# Substitutions in an antibody Fv against an Actinomycetes carrier domain-containing protein

The target, a carrier domain-containing protein from Actinomycetes: MTSGTESRTDDVQGVVLDFLRARTGAEWDAERDLFAEGGLSSLFAMELVVHLEQCFDVEIAGPDLRLDNFRTVRAMTALVDRLRAGGAGG

The starting Fv, with heavy chain (HC) and light chain (LC) each numbered sequentially: VH: EVKLVESGGGLVQPGGSLRLSCATSGFTFEWLEMAWVRQPPGKALEWLAFISTEARGETTDYSASVKGRFTISRDNSQSILYLQMNTLRAEDSATYYCARLLSGLYPLRYWGQGTLVTVSA VL: QVLMTQTPLSLPVSLGDQASISCRSSQSLVDSNGNTFLEWYLQKPGQSPKLLIYKASIRHSGVPDRFSGSGSGTDFTLKISRVEAEDLGVYYCFQSLYVPSTFGGGTKLEIK

Backbone model:
């Protein structure tokens, strides 16, 4: 028997995908390259950094500010997972 | 600096209504999920309500103690979270906190200082 | 709804002591991906609660390493290896897996 009416799950990828759909009006998947020829602007890349930092309470600086980390939703998910696991004691 | 400031508390008669506001700053409000939590004097914290982001449909959930009487809502243009409290009872007397979640239904990361609601005849 | 039972209700300590607080849930707090949705909060006198630990064992940024969380399934423990004056207050466990989300009853850490 379940107690409670609804359960939750960790969904970093889903949060990022929902953001992309809301901001671009386009459909995305985990593998689509955001910055391929004719892709999203560098200003939007800055917005992605801020969005990840605010939503997941991570700091993205120095070596982590690399285009490869933001090229796909899969890459951004992996970045967030790594930063949360490697944060200073928490 | 992330700030959450609750207001709108006060003394109200049983059966009355109040609307609490939570003014927010220091973050992009529409990107983050929000909640209300209360604490009756000398008692434990009680989670009350949740609202998701616009991107996720602004869906809501409530504790059984307030469902049907309280309504959580958000004004993304003004960066304000609301709690409409109707049909107030003595047991609703508490300090009410707004809180910002980390996304994905993660913990209650940031909390306001609270606003006191007292329901008495 | 998921019942969260904390023990003890009150925990008197001397500064420098180790402290251990127990939380038991009526349901497993592990989701289908193996993540545990158990959190610990500290509410110092006159203040709002602050996040200490999430996912049972991950310290939130800025939380001293003398705090550690452990446990799985339904049984969880918060330990403080050397209690300091700023650690005094009421500790709450919280489950965020099921709706409604629920707090434990609290454990007051206080000086003997």
């Amino acid at each position: 028997m379940t107690s409670g009416t609804e359960s939750r799950t960790d969904d970093v990828q889903g949060v990022v995908l929902d953001f992309l759909r809301a901001r671009t009006g386009a459909e995305w998947d985990a593998e689509r390259d955001l910055f391929a020829e004719g892709g999203l602007s560098s200003l939007f890349a800055m917005e992605l950094v801020v969005h990840l930092e605010q939503c997941f309470d991570v700091e993205i600086a120095g070596p982590d500010l690399r285009l490869d980390n933001f090229r796909t939703v899969r890459a951004m998910t992996a970045l967030v997972d790594r930063l949360r696991a490697g944060g200073a004691g928490g | 600096e992330v700030k959450l400031v609750e207001s709108g508390g006060g003394l109200v008669q049983p059966g009355g209504s109040l609307r609490l506001s939570c003014a927010t700053s220091g973050f992009t409000f529409e990107w983050l999920e929000m909640a209300w939590v209360r604490q009756p004097p000398g008692k434990a914290l009680e989670w009350l309500a949740f609202i998701s982001t616009e991107a996720r449909g602004e869906t809501t959930d409530y504790s059984a103690s307030v469902k049907g009487r309280f309504t959580i809502s958000r004004d993304n243009s003004q960066s304000i979270l609301y709690l409409q409290m109707n049909t107030l009872r003595a047991e609703d007397s508490a300090t009410y906190y707004c809180a910002r979640l980390l996304s994905g239904l993660y913990p209650l990361r940031y909390w306001g200082q609270g606003t006191l609601v007292t329901v008495s005849a | 709804q998921v019942l969260m039972t904390q023990t003890p209700l009150s925990l008197p300590v001397s500064l420098g002591d180790q402290a251990s607080i127990s939380c038991r849930s009526s349901q497993s707090l592990v989701d289908s991906n193996g993540n545990t949705f158990l959190e610990w909060y500290l509410q110092k006198p006159g203040q709002s609660p602050k996040l200490l630990i999430y996912k049972a064992s991950i310290r939130h940024s800025g939380v001293p390493d003398r705090f550690s969380g452990s446990g799985s399934g339904t049984d969880f423990t918060l330990k403080i290896s050397r209690v300091e004056a700023e650690d005094l207050g009421v500790y709450y466990c919280f489950q965020s897996l099921y709706v409604p989300s629920t707090f434990g009853g609290g454990t007051k850490l206080e000086i003997k």

All structures and changes in binding described here were predicted, not measured.

1. With HC Leu32Met, HC Ser103Gln and LC Leu97Phe in place, the binder was predicted to outperform the starting design. HC Met32 lay against the target's Gln54 and Cys55, as the leucine had. HC Gln103 kept the serine's contacts with target Val15, Cys55 and Phe56, including the main-chain hydrogen bond to Cys55, and added a backbone bond to Arg84. LC Phe97 held on to target Arg8 and also reached Ser7. Elsewhere, HC Asp61 formed a salt bridge with target Arg8, and HC Gly104 a main-chain bond with target Asp11. The larger side chains may have filled the interface better, though none could be credited alone. This variant became the current lead.

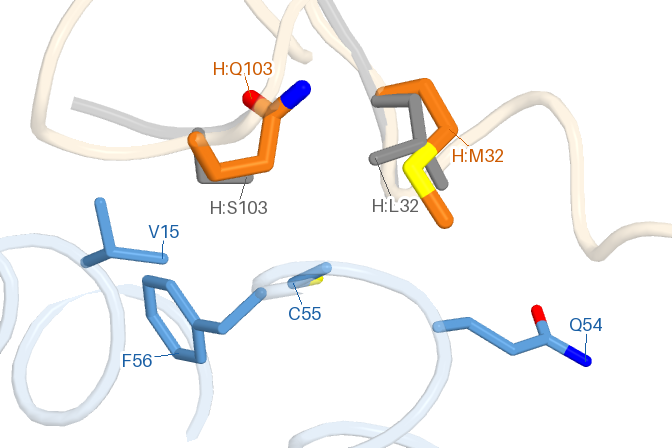
HC Ser103Gln and HC Leu32Met, with old side chains in gray, new ones in orange, and target Val15, Gln54, Cys55 and Phe56 in blue. Throughout, dashed lines are the polar contacts of just the one model drawn; the text goes by what most predictions agree on, which may be fewer bonds.

2. The HC Gln103Asn, HC Leu105Arg variant showed much poorer predicted binding than the current lead. The shorter HC Asn103 kept the bond to target Cys55 and the contact with Phe56, but lost Val15 and Arg84. HC Leu105 had rested against target Asp10 and Arg84, whereas the arginine only grazed Thr9. HC Gly104 and HC Tyr106 also let go of target Asp11 and Arg8, respectively. Either the shorter amide or a new positive charge near target Arg84 could have unsettled CDR-H3.

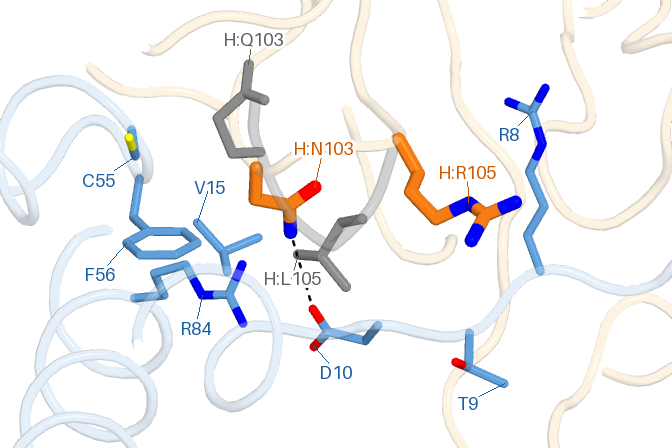
HC Gln103Asn and HC Leu105Arg with target Arg8, Thr9, Asp10, Val15, Cys55, Phe56 and Arg84.

3. The HC Phe27Leu variant showed reduced binding to the target in the prediction. The leucine, in CDR-H1, actually made closer contact with target Gln54 than the phenylalanine had. However, HC Thr28 lost its backbone hydrogen bond to that residue, and HC Trp31 came away from target Glu47 and Val50. The ring probably mattered more for supporting the loop than for touching the target.

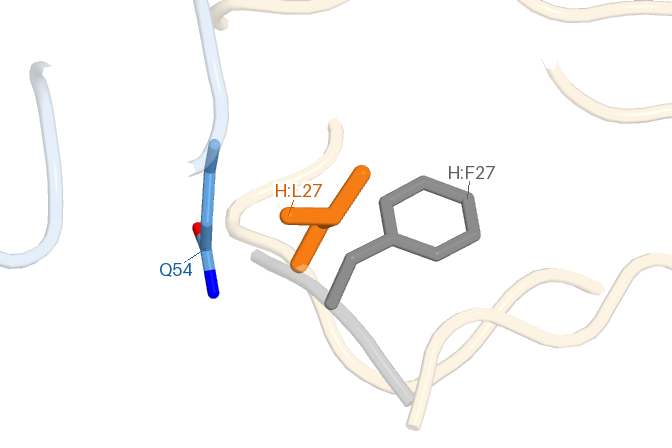
HC Phe27Leu beside target Gln54.

4. With HC Gly104Glu in place, the binder was predicted to fall far below the current lead. The glycine had bonded main chain to main chain with target Asp11, and the variant could not be placed reliably on the target. Such a close approach probably left little room for a side chain, least of all a carboxylate next to an aspartate.

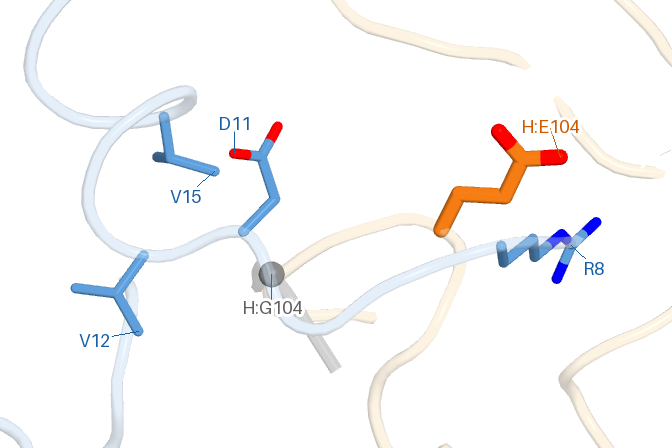
HC Gly104Glu laid onto the earlier design's pose, with target Arg8, Asp11, Val12 and Val15.

5. The HC Phe27Arg variant showed much poorer computed binding. The arginine only brushed target Val50 and Gln54, and the binder shifted. HC Thr28 still touched target Gln54 but lost its hydrogen bond, while HC Trp31 exchanged target Glu47 and Val50 for Asp18 and Ala22. Both replacements of HC Phe27 thus disturbed the same neighbours, suggesting a structural role that a charged side chain filled even less well than leucine.

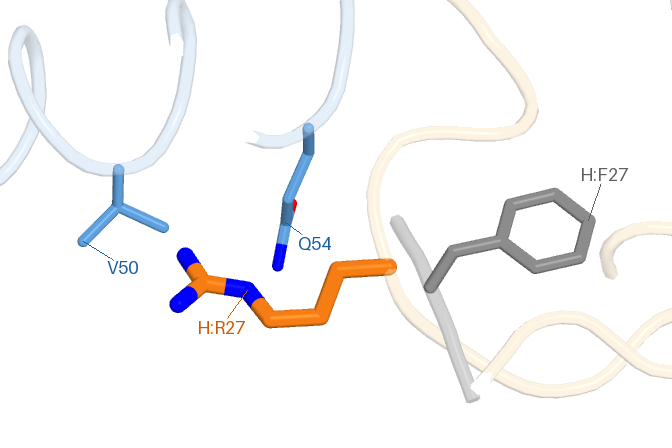
HC Phe27Arg with target Val50 and Gln54.

6. The HC Gln103Tyr, LC Tyr98Gln variant showed greatly reduced predicted binding to the target. HC Tyr103 found no lasting contact to replace the glutamine's hold on target Val15, Cys55, Phe56 and Arg84, and the adjacent HC Gly104 lost its bond to target Asp11. LC Gln98 skimmed target Glu6 and Ser7, where the tyrosine had leaned on Thr5. A new contact between LC Asp31 and target Thr9 did not compensate. A rigid ring at HC 103 may have been too bulky to sit against the target's helices, although the LC substitution could have contributed.

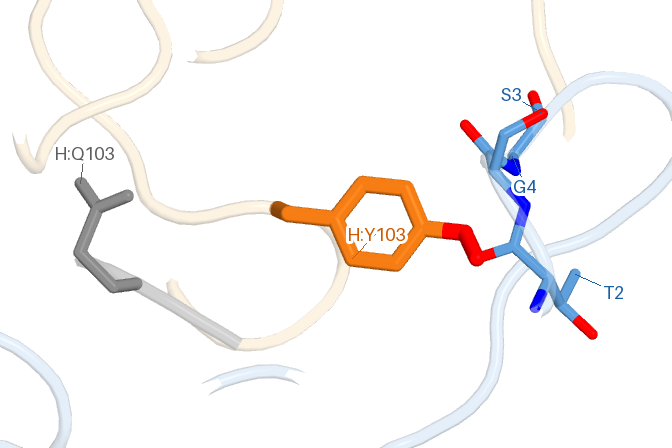
HC Gln103Tyr, with the old binder laid onto the new pose, and target Thr2, Ser3 and Gly4.

7. With HC Trp31Phe in place, the binder outperformed the current lead in the prediction. The tryptophan had spread over target Phe19, Glu47, Val50, His51 and Gln54. The phenylalanine kept target Phe19 and His51 and traded the others for Ala22 and Arg23. The smaller, wholly nonpolar ring seemed to suit this partly aromatic helical surface better. The gain came even though HC Arg56, HC Gln103 and HC Leu105 lost packing against target Asp18, Phe56 and Arg84, respectively. The substitution was carried forward.

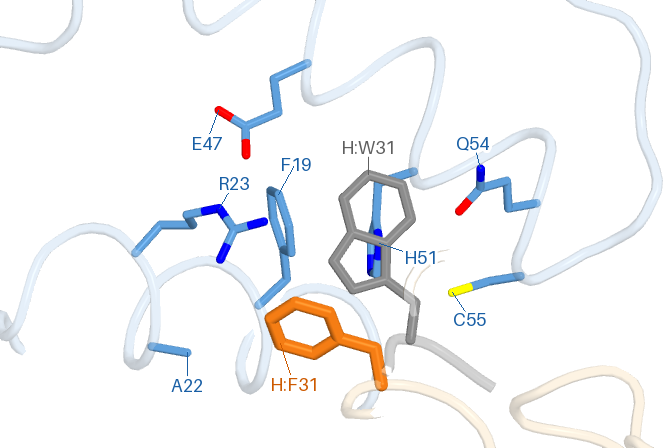
HC Trp31Phe among target Phe19, Ala22, Arg23, Glu47, His51, Gln54 and Cys55.

8. The HC Arg100Ala variant showed far poorer predicted binding. This CDR-H3 arginine had donated a hydrogen bond to the backbone of target Gln54, near the end of a helix, where exposed carbonyls generally welcome a positive group. Alanine offered neither the reach nor the donor, and the modelling gave no dependable pose, which suggested that the arginine was an anchor.

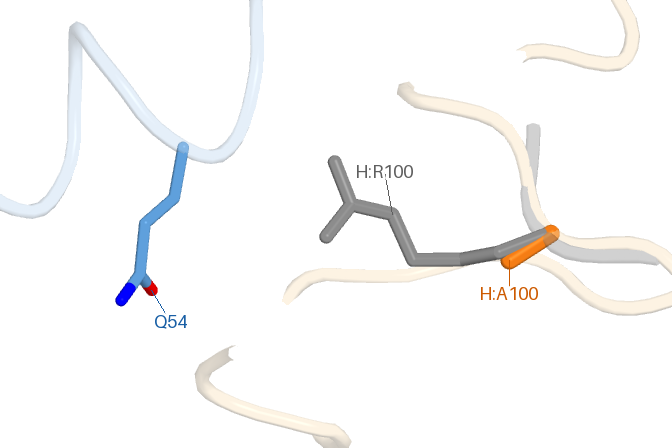
HC Arg100Ala superposed on the earlier design's pose, with target Gln54.

9. The LC His60Ala variant showed improved computed binding to the target. The histidine had been hydrogen-bonded to target Asp57, which the alanine scarcely reached. In exchange, LC Tyr54 and LC Ile58 settled against target Arg84, and LC Arg59 made a main-chain bond with target Gly87. Removing the imidazole apparently let CDR-H2 lie closer to the target's last helix, which may have been worth more than the lost bond. The alanine was kept.

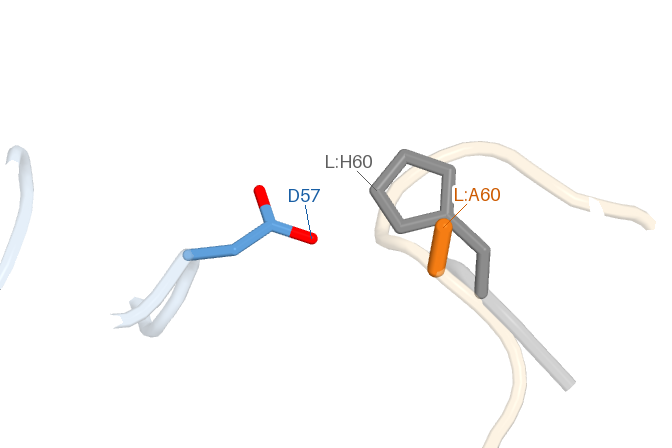
LC His60Ala beside target Asp57.

10. With HC Gln103Leu and LC Ser96Tyr in place, the binder was predicted to underperform the current lead by a wide margin. HC Gln103 had sat against target Val15 and Cys55, and the backbone of LC Ser96 had bonded to target Arg8. No trustworthy complex emerged, so the new contacts could not be read. A branched, nonpolar residue in CDR-H3 or a large ring crowding target Arg8 could each have been responsible.

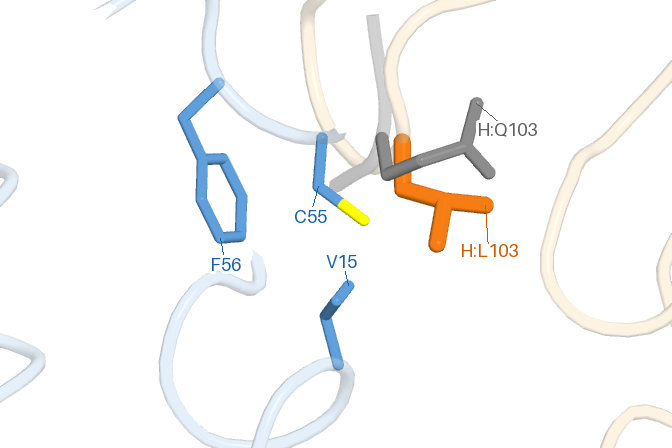
HC Gln103Leu with target Val15, Cys55 and Phe56.

11. The HC Leu105Pro, LC Tyr98Phe variant showed poorer modelled binding. HC Pro105 only skirted target Asp10, against which the leucine had packed, and Arg84. LC Phe98 stayed on the target's N-terminal tail, keeping Gly4 and swapping Ser7 for Thr5 and Glu6. Also lost were the HC Asp61 salt bridge to target Arg8, the HC Gly104 bond to target Asp11 and the LC Ile58 contact with target Arg84. Proline may have constrained the backbone next to HC Gly104, but its effect was not isolated.

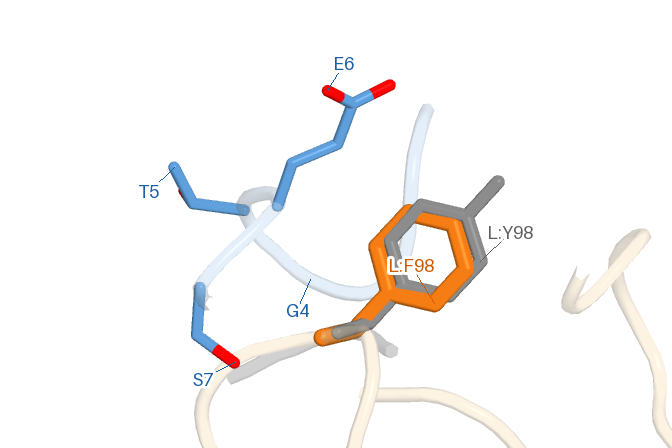
LC Tyr98Phe along target Gly4, Thr5, Glu6 and Ser7.

12. The HC Phe31Tyr, HC Arg100Tyr, LC Ser57Asn variant showed sharply reduced predicted binding to the target. Its position on the target was too uncertain to interpret. In the current lead, HC Phe31 had occupied the patch around target Phe19, HC Arg100 had bonded to target Gln54, and LC Ser57 had hardly reached target Ala88. Given the result with alanine, losing the arginine was a plausible cause, and little could be concluded about the other two substitutions.

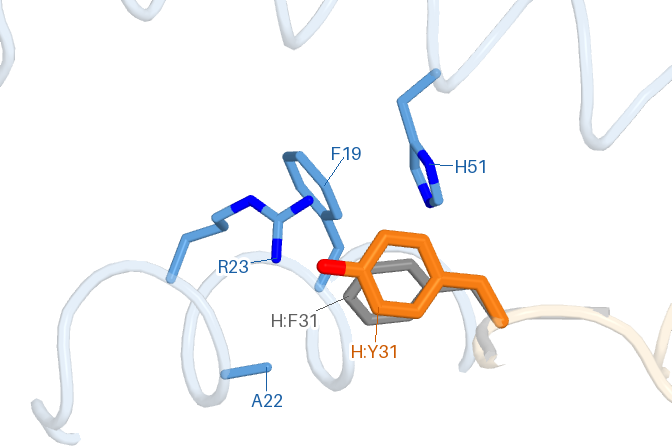
HC Phe31Tyr laid onto the earlier design's pose, with target Phe19, Ala22, Arg23 and His51.

13. With LC Tyr98His in place, the binder was predicted to match the current lead. The CDR-L3 tyrosine had rested on target Gly4 and Ser7, while the histidine made only glancing contact with Glu6 and Ser7. This packing seemed to be worth little, perhaps because the far end of the target's tail was mobile. The tyrosine stayed.

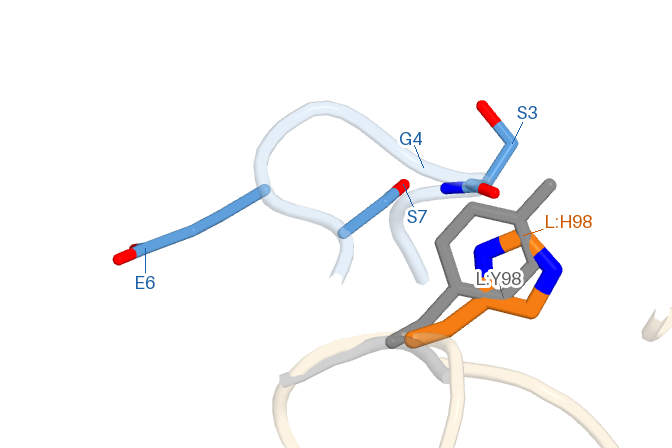
LC Tyr98His with target Ser3, Gly4, Glu6 and Ser7.

14. The HC Glu30Ser variant showed essentially unchanged predicted binding. The glutamate had just reached target Arg23 without forming a salt bridge, and the serine made no persistent contact. The opposite charges apparently contributed little at this edge of CDR-H1, and the substitution was not adopted.

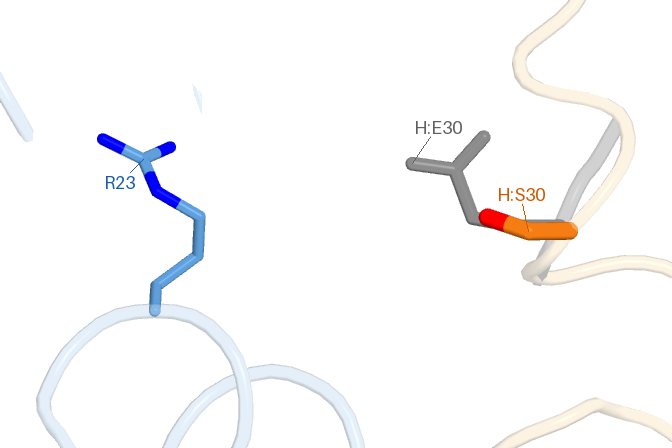
HC Glu30Ser near target Arg23.

15. The HC Glu54Ala variant showed about the same computed binding to the target. Neither side chain at this CDR-H2 position engaged the target steadily, which fitted the neutral result. The current lead kept its glutamate.

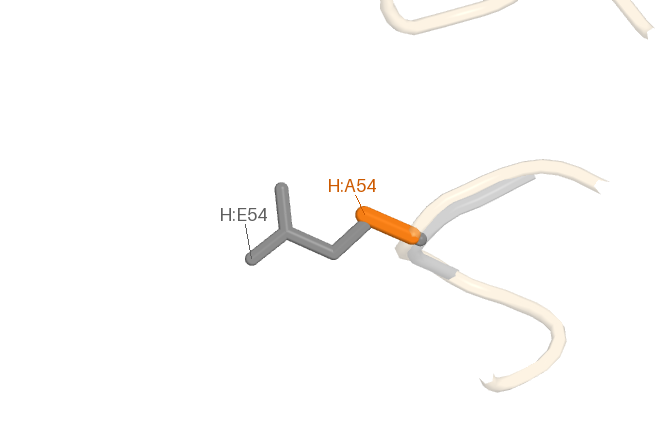
HC Glu54Ala, with no target residue close enough to be drawn.

16. With HC Arg56Ser, HC Arg100Glu and HC Tyr106Trp in place, the binder was predicted to fall far short of the current lead. HC Arg56 had formed salt bridges with target Asp11 and Asp18, HC Arg100 had bonded to target Gln54, and HC Tyr106 had lain against target Arg8. The variant had no well-defined binding mode. Removing two positive charges and adding a negative one probably suited this aspartate-rich face poorly, though the individual effects could not be separated.

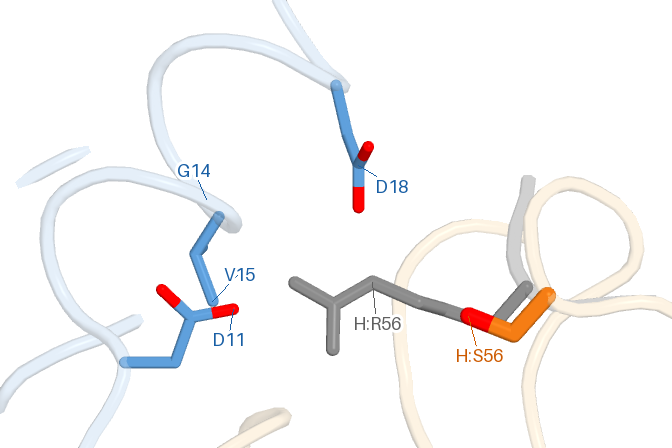
HC Arg56Ser superposed on the earlier design's pose, with target Asp11, Gly14, Val15 and Asp18.

17. The HC Pro107Val, LC Ala56Val variant showed better predicted binding. Neither position, in CDR-H3 and CDR-L2 respectively, touched the target consistently before or after, so the contacts did not explain the gain. An indirect effect on loop shape was possible. Both valines passed into the current lead.

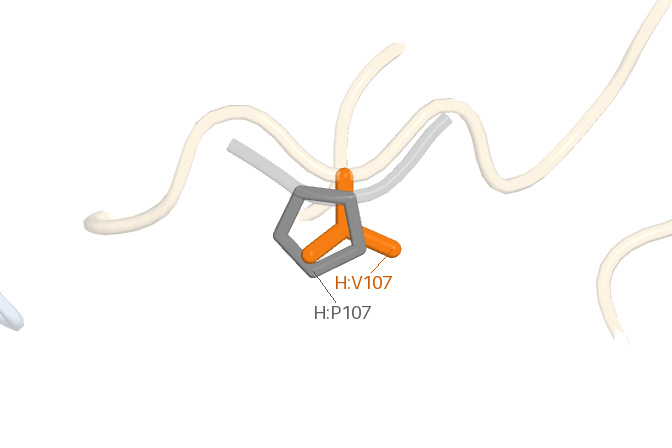
HC Pro107Val, with no target residue near enough to show.

18. The HC Met32Leu, HC Glu33Arg, LC Phe97Leu variant showed greatly reduced binding to the target in the prediction. HC Leu32 lost the methionine's contact with target Gln54 and only grazed Cys55. LC Leu97 kept target Ser7 and made a main-chain bond with Arg8, but no longer packed against that residue. HC 33 had no stable target contact as either glutamate or arginine. The two reversions may have undone earlier gains, but the charge reversal could also have disturbed the binder's own loops. None was kept.

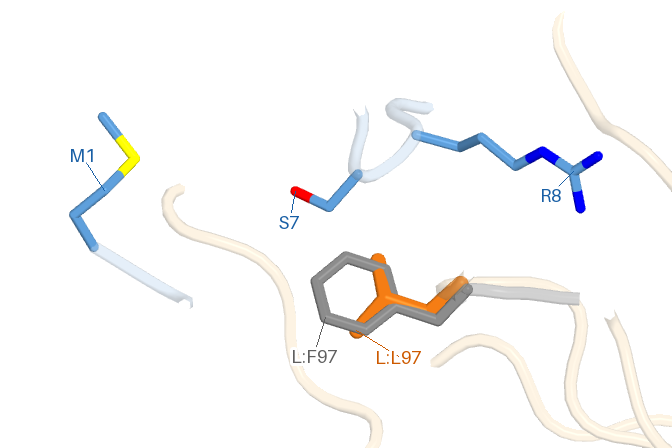
LC Phe97Leu with target Met1, Ser7 and Arg8.

The best design overall was variant 17, which carried HC Trp31Phe, Leu32Met, Ser103Gln and Pro107Val, together with LC Ala56Val, His60Ala and Leu97Phe. It was predicted to bind far better than the starting design, and its interface was modelled with confidence.

Its sequence: VH: EVKLVESGGGLVQPGGSLRLSCATSGFTFEFMEMAWVRQPPGKALEWLAFISTEARGETTDYSASVKGRFTISRDNSQSILYLQMNTLRAEDSATYYCARLLQGLYVLRYWGQGTLVTVSA VL: QVLMTQTPLSLPVSLGDQASISCRSSQSLVDSNGNTFLEWYLQKPGQSPKLLIYKVSIRASGVPDRFSGSGSGTDFTLKISRVEAEDLGVYYCFQSFYVPSTFGGGTKLEIK

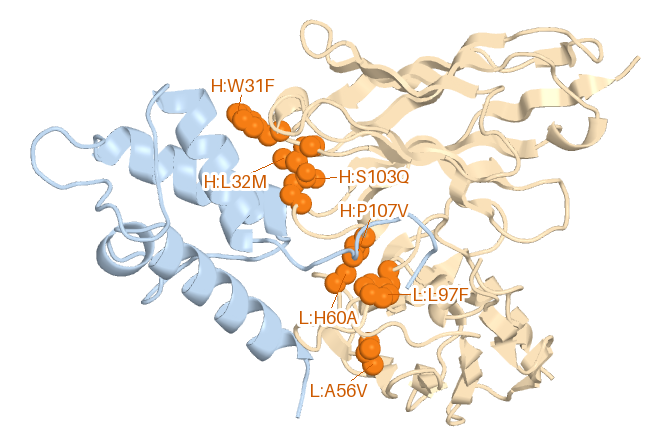
The whole final complex, with the target in pale blue, the binder in pale orange and the side chains that differ from the start as orange spheres.

On the target's helices, the predictions favored a compact aromatic ring at HC 31, against target Phe19, Ala22, Arg23 and His51. Around target Cys55 they favored long, flexible side chains, HC Met32 and HC Gln103, although these were only ever changed alongside other residues. Arginine was preferred at HC 100, where it bonded to the target's Gln54 backbone, and glycine at HC 104, where the main chain met target Asp11.

Elsewhere, the favored design largely complemented the target's charges. HC Arg56 paired with target Asp11 and Asp18, HC Arg109 with target Asp57, and LC Lys55 with target Asp10. Target Arg8 was held by the acidic HC Asp61, the aromatic HC Tyr106 and LC Phe97, and hydrogen bonds from LC Ser96 and LC Ser101. None of these positions was tested singly. A small residue was preferred at LC 60, and the valines at HC 107 and LC 56 helped as a pair, while HC 30, HC 54 and LC 98 tolerated the single substitutions tried.

The predictions argued most clearly against removing HC Arg100, putting an acid at HC 104, or replacing HC Phe27 with leucine or arginine, even though that ring hardly met the target. With less certainty, since other substitutions came with them, they also disfavored asparagine, leucine or tyrosine at HC 103, arginine or proline at HC 105, and the loss of HC Arg56.